A binder for this site on the DUF5133 domain-containing protein from an unclassified Streptomyces faced a mixed chemical problem. The surface combined nonpolar and aromatic side chains, which favor burial, with acidic and basic groups and stretches of loop, which need water or polar partners. The starting binder was a helical miniprotein of 93 residues.

Target sequence: MLMPRPATLQLLIDRYDQLRALESAGAMTSEERRQLEDSAYTLCVSTGTRNIADALRVASCHCGTSTRQMTTAA

Starting binder sequence: DFFEKLFLLAQENGKASPETFILTLQLLLKELKKAKRLLKKSGGKSKRIIRRIQRILRAARFQKIQFKESRDEFSEDQKKAIREIFKEMDKLQ

Here is the predicted structure of the unmutated complex.
Amino acid sequence: MLMPRPATLQLLIDRYDQLRALESAGAMTSEERRQLEDSAYTLCVSTGTRNIADALRVASCHCGTSTRQMTTAA
Amino acid sequence: DFFEKLFLLAQENGKASPETFILTLQLLLKELKKAKRLLKKSGGKSKRIIRRIQRILRAARFQKIQFKESRDEFSEDQKKAIREIFKEMDKLQ
């Protein structure tokens, strides 16, 4: 139980996803790129993982969201 | 590499343990001290090193939130050690 509370960790995931959407749309400023990189770094530190893909997988599991399709069943 | 060390730490000590959290903070502090020393050697001019320092400090801020949320998981000695690490990081800002 040393990762942040699920709600707190979800905020970090949401920020990362928002910034990735800007990147995909080709609308990313230099500051937003820095924020994207910082968010990925913080996610890796908080989850004890060595890359963002693993960080997102671990964080989603901790928040009780397994690829998000399972939480919509409730 | 920092993330490789972090990954091995988490494997050896358990990802969700008080010990892993403390070792993670110690590793962040070590990286911050190294970056500050390299910045001093560069005459304070390396944008890459300055951005690395800022990134480490931002990650440390998030770890402080995690500590506050999980305070009951730590012994008194562990809490003291953690507070001292954060104090040292604050001095390096």

The binder's first helix lay against target residues Y41, V45 and R50, while its third ran from target E37 and D38 to the loop at the target's N-terminus. All structures were modeled, and every effect on binding is a computed estimate that has not been tested by experiment.

## Design 1: glutamine 66

After a swap of Q to E at position 66, predicted binding was reduced. In the binder's third helix, Q66 had packed against target L2, M3 and P4 and hydrogen-bonded to the L2 backbone. Glutamate kept P4 and bonded to the target's R5 backbone, but let go of L2 and M3. Binder F62 also lost target P4 and S46, and binder E69 lost its own bond to the R5 backbone. A charge probably suited this largely nonpolar loop poorly.

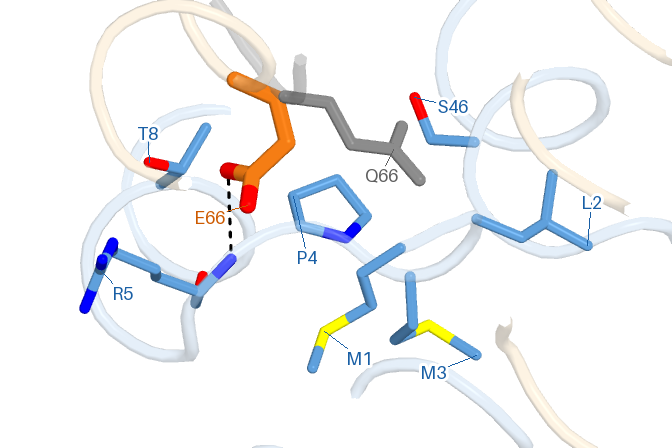
Q to E at position 66, with the old side chain in gray, the new one in orange, and target residues including L2, M3, P4 and R5 in blue. In every panel, a dashed line is a polar contact in that particular model; the text counts only contacts that most of the models share.

## Design 2: glutamate 69

With E to L at position 69, modeled recognition of the target was far poorer than in the starting design. Binder E69 had rested on target R5 and hydrogen-bonded to its backbone and to T8. The variant gave no reliable complex. Leucine's side chain cannot form hydrogen bonds, which suggested that this spot needed a polar partner.

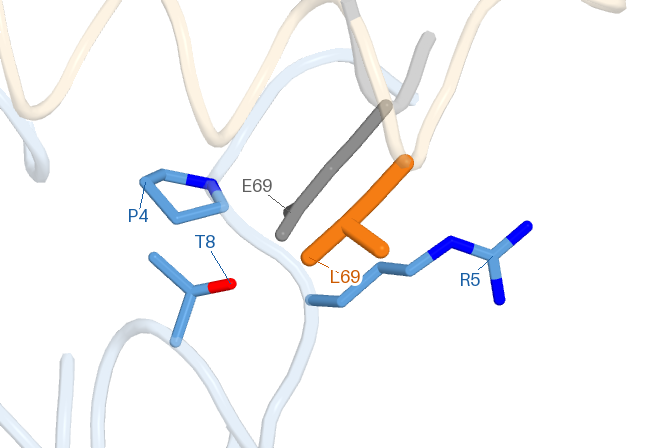
E to L at position 69, beside target P4, R5 and T8.

## Design 3: alanine 10

For A to E at position 10, binding was expected to be much weaker. Both side chains, in the binder's first helix, only grazed target G48, so the contacts did not explain the loss.

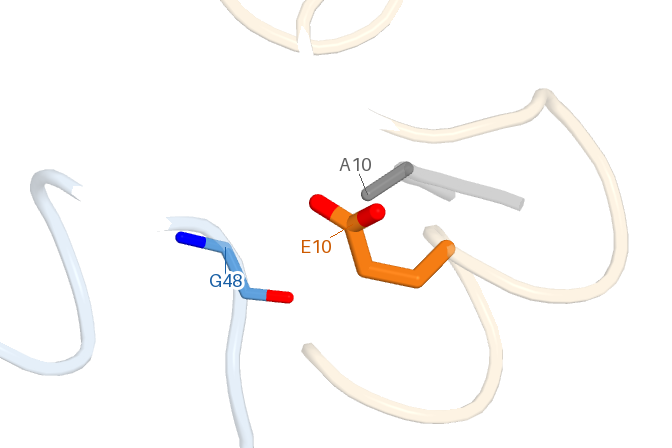
A to E at position 10, near target G48.

## Design 4: phenylalanine 3

The variant with F to R at position 3 was predicted to bind worse. The binder's ring had covered target Y41, C44 and R50, whereas arginine merely brushed R50. Farther off, binder E69 lost its hydrogen bond to target T8. The swap apparently traded a broad nonpolar face for a positive charge beside another positive charge.

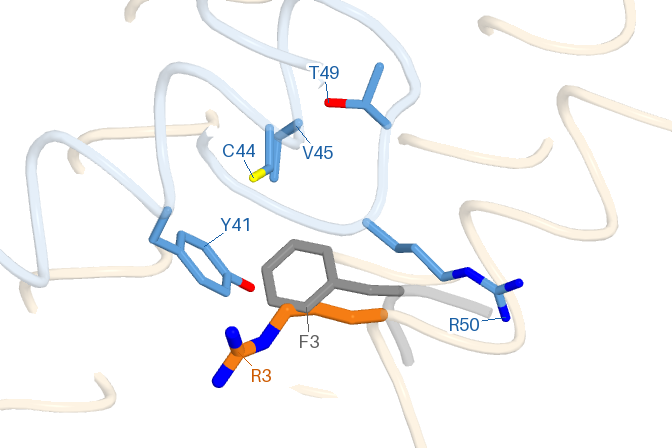
F to R at position 3, with target Y41, C44 and R50.

## Design 5: alanine 59

Checked in silico, A to G at position 59 looked like a large downgrade. Binder A59 had nestled against target Y41 and T42 from the third helix, and with glycine no dependable pose emerged. Removing the methyl group may have left a gap, and glycine also tends to destabilize helices.

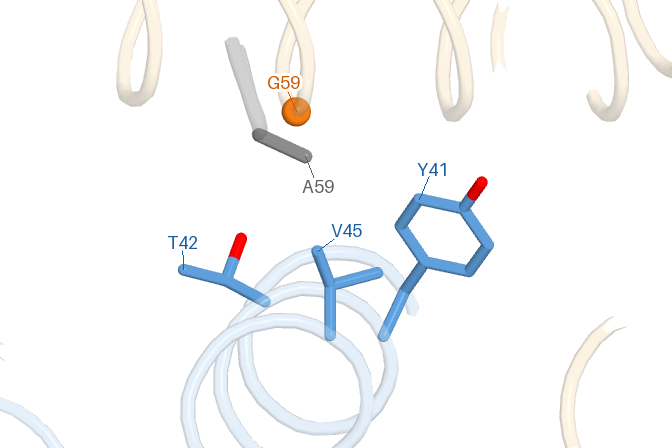
A to G at position 59, facing target Y41, T42 and V45.

## Design 6: phenylalanine 7

When F to Y at position 7 was introduced, predicted binding held about steady. Either ring lay against target R50, so the added hydroxyl seemed to matter little. The swap was not kept.

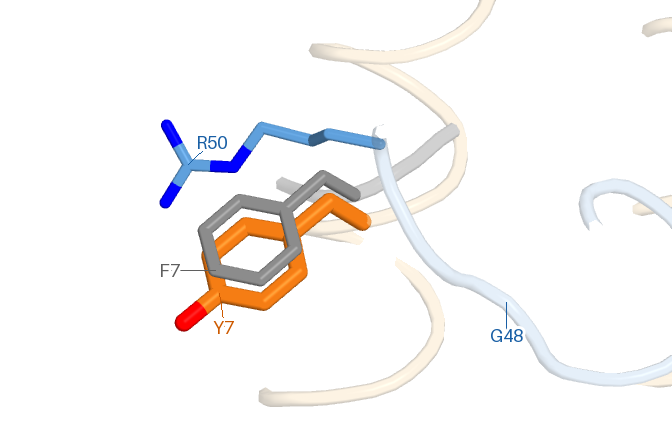
F to Y at position 7, beside target G48 and R50.

## Design 7: leucine 6

Computed binding after L to E at position 6 was reduced. Binder L6 had packed on target V45 and G48, but glutamate found no lasting partner. The first helix rearranged its contacts: binder F2 left target V45, F3 moved from target Y41 to V45, F7 moved from target R50 to G48, and L8 reached R50. The likely cause was the cost of burying a carboxylate against valine.

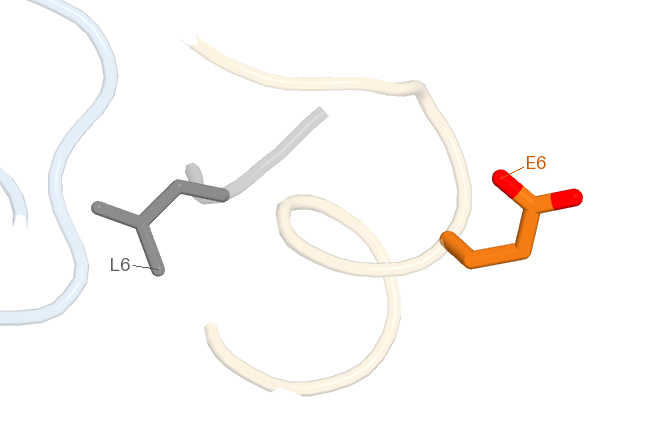
L to E at position 6, with the old binder laid onto the new pose and no target residue close enough to be drawn.

## Design 8: alanine 59

With A to E at position 59, predicted recognition was far poorer, and the complex could not be modeled with confidence. The space that alanine had filled against target Y41 and T42 was probably too tight and too nonpolar for a long, charged side chain.

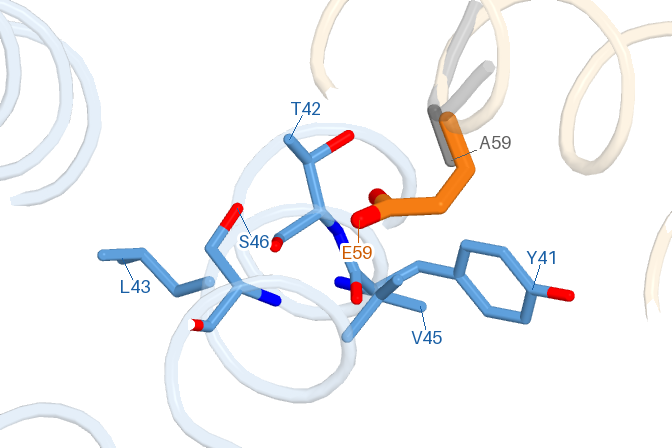
A to E at position 59, with the variant laid onto the earlier design's pose near target Y41, T42, V45 and S46.

## Design 9: alanine 59

For A to S at position 59, we would expect much weaker binding. Serine adds only a hydroxyl, yet it too gave no credible pose against target Y41 and T42. Taken with glycine and glutamate, this suggested a need for a small, nonpolar, helix-favoring residue.

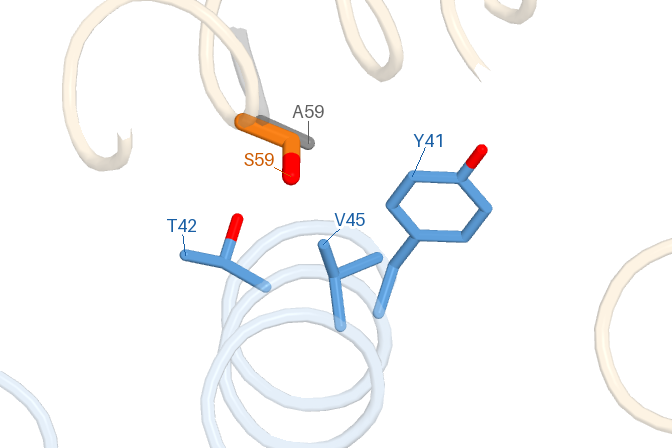
A to S at position 59, facing target Y41, T42 and V45.

## Design 10: phenylalanine 62

The variant with F to A at position 62 bound worse in the model. From the third helix, binder F62 had spanned target P4, T8, L12, T42 and S46, while alanine only skimmed T42 and S46. Binder A59 gained contact with target V45, and the backbone of binder E69 bonded to target R5, but these evidently did not replace the ring.

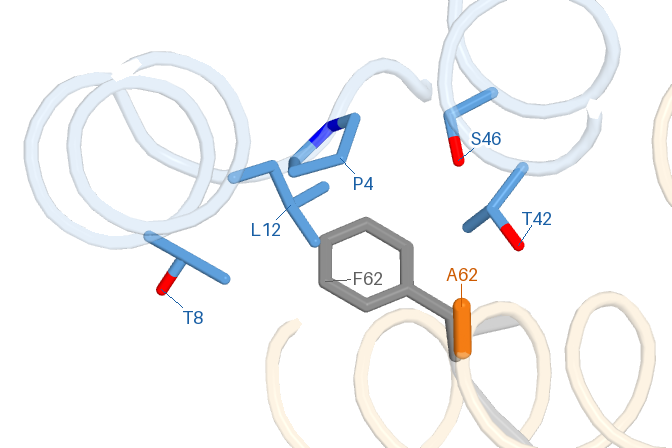
F to A at position 62, among target P4, T8, L12, T42 and S46.

## Design 11: phenylalanine 2

By computation, F to D at position 2 was a downgrade. Binder F2 had lain on target Y41 and V45, and aspartate held no steady contact. The loss spread along the first helix, as binder F3 left target C44 and R50 and binder L6 left target V45. These neighbors appeared to work as one hydrophobic cluster.

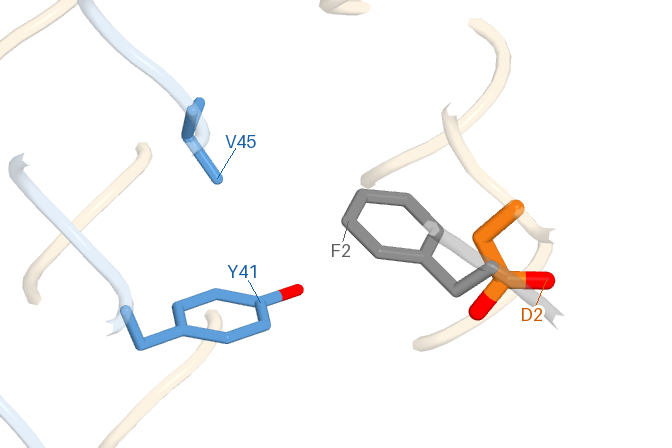
F to D at position 2, near target Y41 and V45.

## Design 12: serine 17

When S to P at position 17 was introduced, predicted binding improved. Serine, in the binder's second helix, had scarcely reached target L2. Proline packed against it, and binder A10 settled onto target G48. The nonpolar ring plausibly suited leucine better, and its rigidity may have steadied the backbone. This became the best design so far and the basis for the next swap.

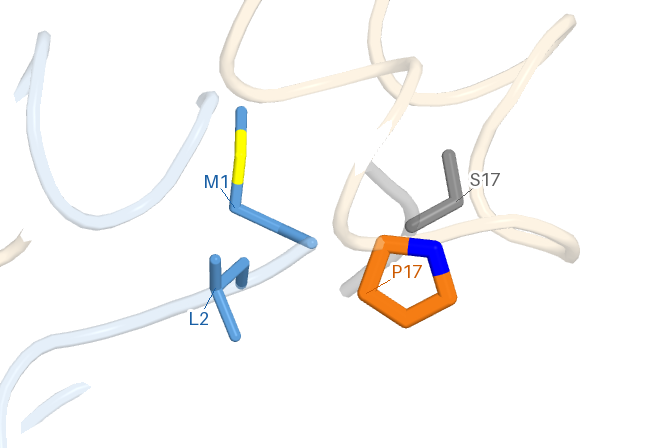
S to P at position 17, beside target M1 and L2.

## Design 13: phenylalanine 3

Predicted binding after F to D at position 3 was sharply reduced. With the ring gone from target Y41, C44 and R50, no trustworthy pose remained. Since both charges had now fared badly here, the position seemed to depend on broad nonpolar packing, even with the target's arginine nearby.

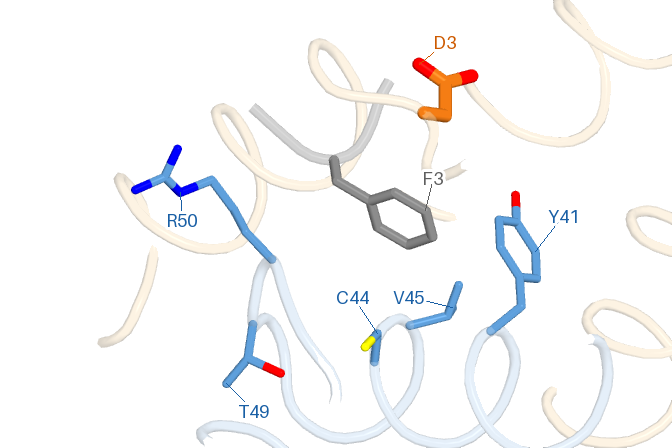
F to D at position 3, with target Y41, C44 and R50.

## Design 14: phenylalanine 62

With F to I at position 62, computed recognition was far poorer than in the best design so far. The ring had bridged target P4, T8, L12 and T42, and isoleucine yielded no convincing complex. Hydrophobicity alone was apparently insufficient. Alanine had at least retained a pose, so isoleucine's branching near the backbone may have added a poor fit to the loss of reach.

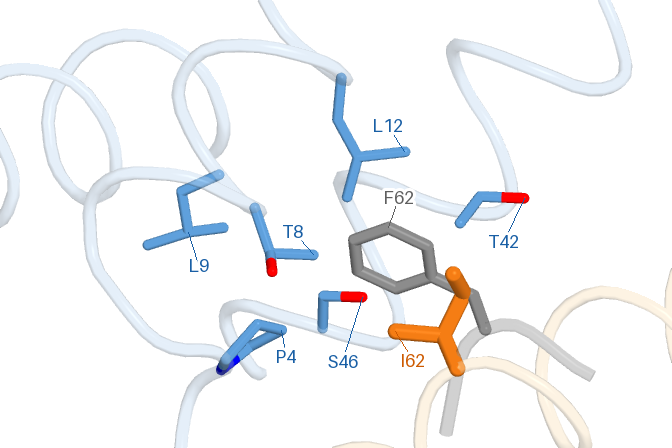
F to I at position 62, among target P4, T8, L9, L12 and T42.

## Design 15: phenylalanine 2

For F to H at position 2, binding was expected to be much weaker. Histidine preserved a flat ring where phenylalanine had met target Y41 and V45, yet the binder could not be placed reliably. As with aspartate, polarity seemed to be the liability, although the contacts did not show why this predicted loss was so severe.

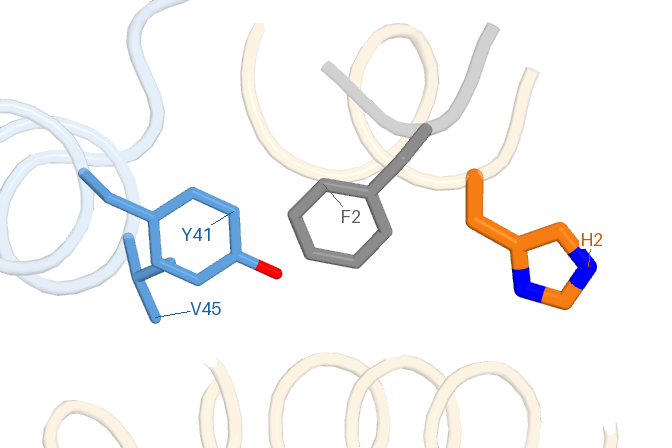
F to H at position 2, with the variant laid onto the earlier design's pose near target Y41 and V45.

## Design 16: arginine 51

The variant with R to E at position 51 was predicted to bind better. In the third helix, binder R51 had pressed against target R34, putting like charges together. Glutamate kept the packing and formed a salt bridge, presumably turning repulsion into attraction. The swap joined P17 in the best design so far.

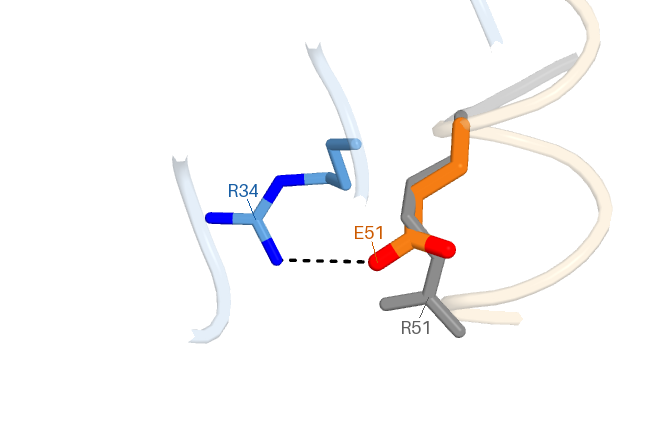
R to E at position 51, beside target R34.

## Design 17: threonine 24

In silico, T to L at position 24 looked like a major downgrade. From the second helix, binder T24 had only lightly touched target M1 and V45, and leucine produced no well-defined pose. The larger side chain may have crowded the interface or the binder's own helices, since a light contact does not guarantee spare room.

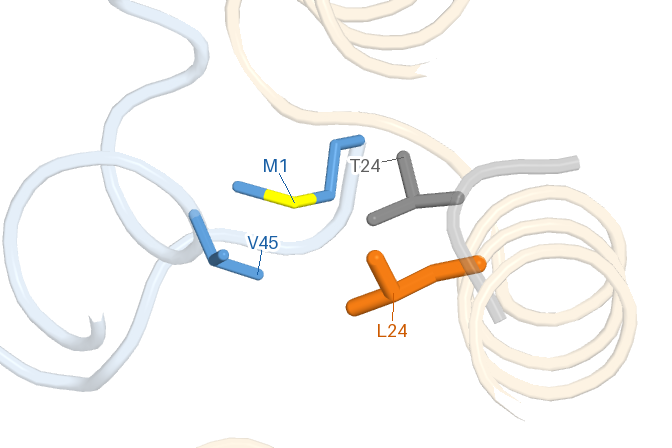
T to L at position 24, near target M1 and V45.

## Design 18: glutamine 66

When Q to T at position 66 was introduced, modeled binding improved, and the swap was kept. Glutamine had been hydrogen-bonding to the backbone of target L2 and M3. Threonine gave up those bonds but still packed on L2, M3 and P4, and binder E73 gained contact with target L2. Glutamate had lost much of that packing, so a compact, neutral fit probably counted for more here than hydrogen bonding.

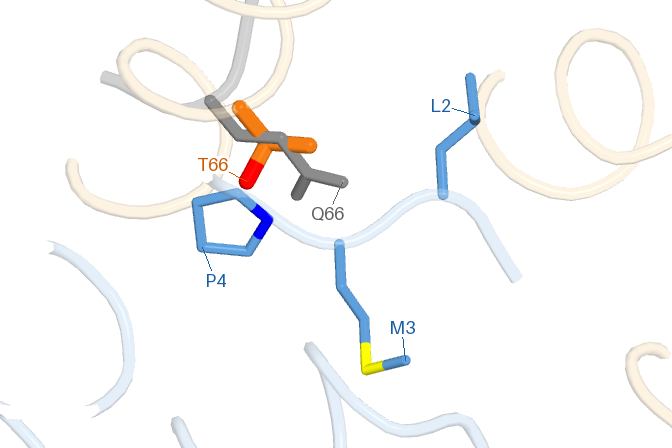
Q to T at position 66, against target L2, M3 and P4.

## What the target favored

The best design overall carried P17, E51 and T66. It had a confidently modeled interface and was predicted to bind far better than the start.

Final binder sequence: DFFEKLFLLAQENGKAPPETFILTLQLLLKELKKAKRLLKKSGGKSKRIIERIQRILRAARFQKITFKESRDEFSEDQKKAIREIFKEMDKLQ

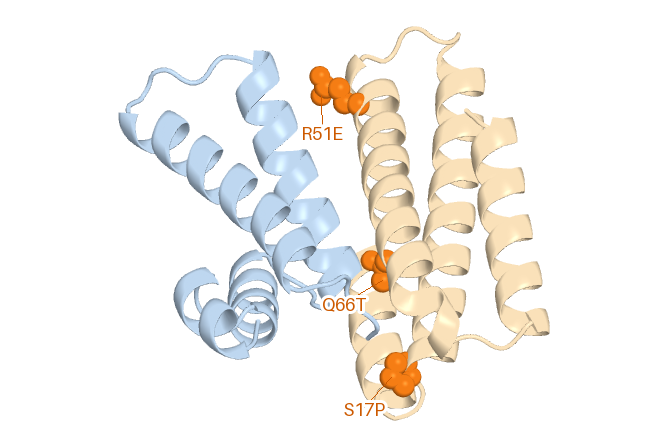
The whole final complex, with the target in pale blue, the binder in pale orange and the side chains that differ from the start as orange spheres.

The predictions favored a hydrophobic core over target Y41, C44 and V45, supplied by binder F2, F3 and L6. They also favored alanine at binder position 59 against target Y41 and T42, and phenylalanine at 62 reaching toward target P4, T8 and L12. Either phenylalanine or tyrosine served at binder position 7. Along the target's N-terminal loop, they preferred proline at 17 and threonine at 66 for packing, with glutamate at 69 for hydrogen bonds.

Around this core, the models favored complementary charges. Glutamate at binder position 51 suited target R34, although that salt bridge was not among the final model's contacts. Binder E4 paired with target R50, and binder R55 and R58 with the target's acidic E37 and D38 patch, but those positions were never varied.

The predictions argued against charged or polar replacements in the core, glutamate at binder positions 10 and 66, and leucine at 24 and 69. They were also unforgiving of changes in size or shape at 59 and 62.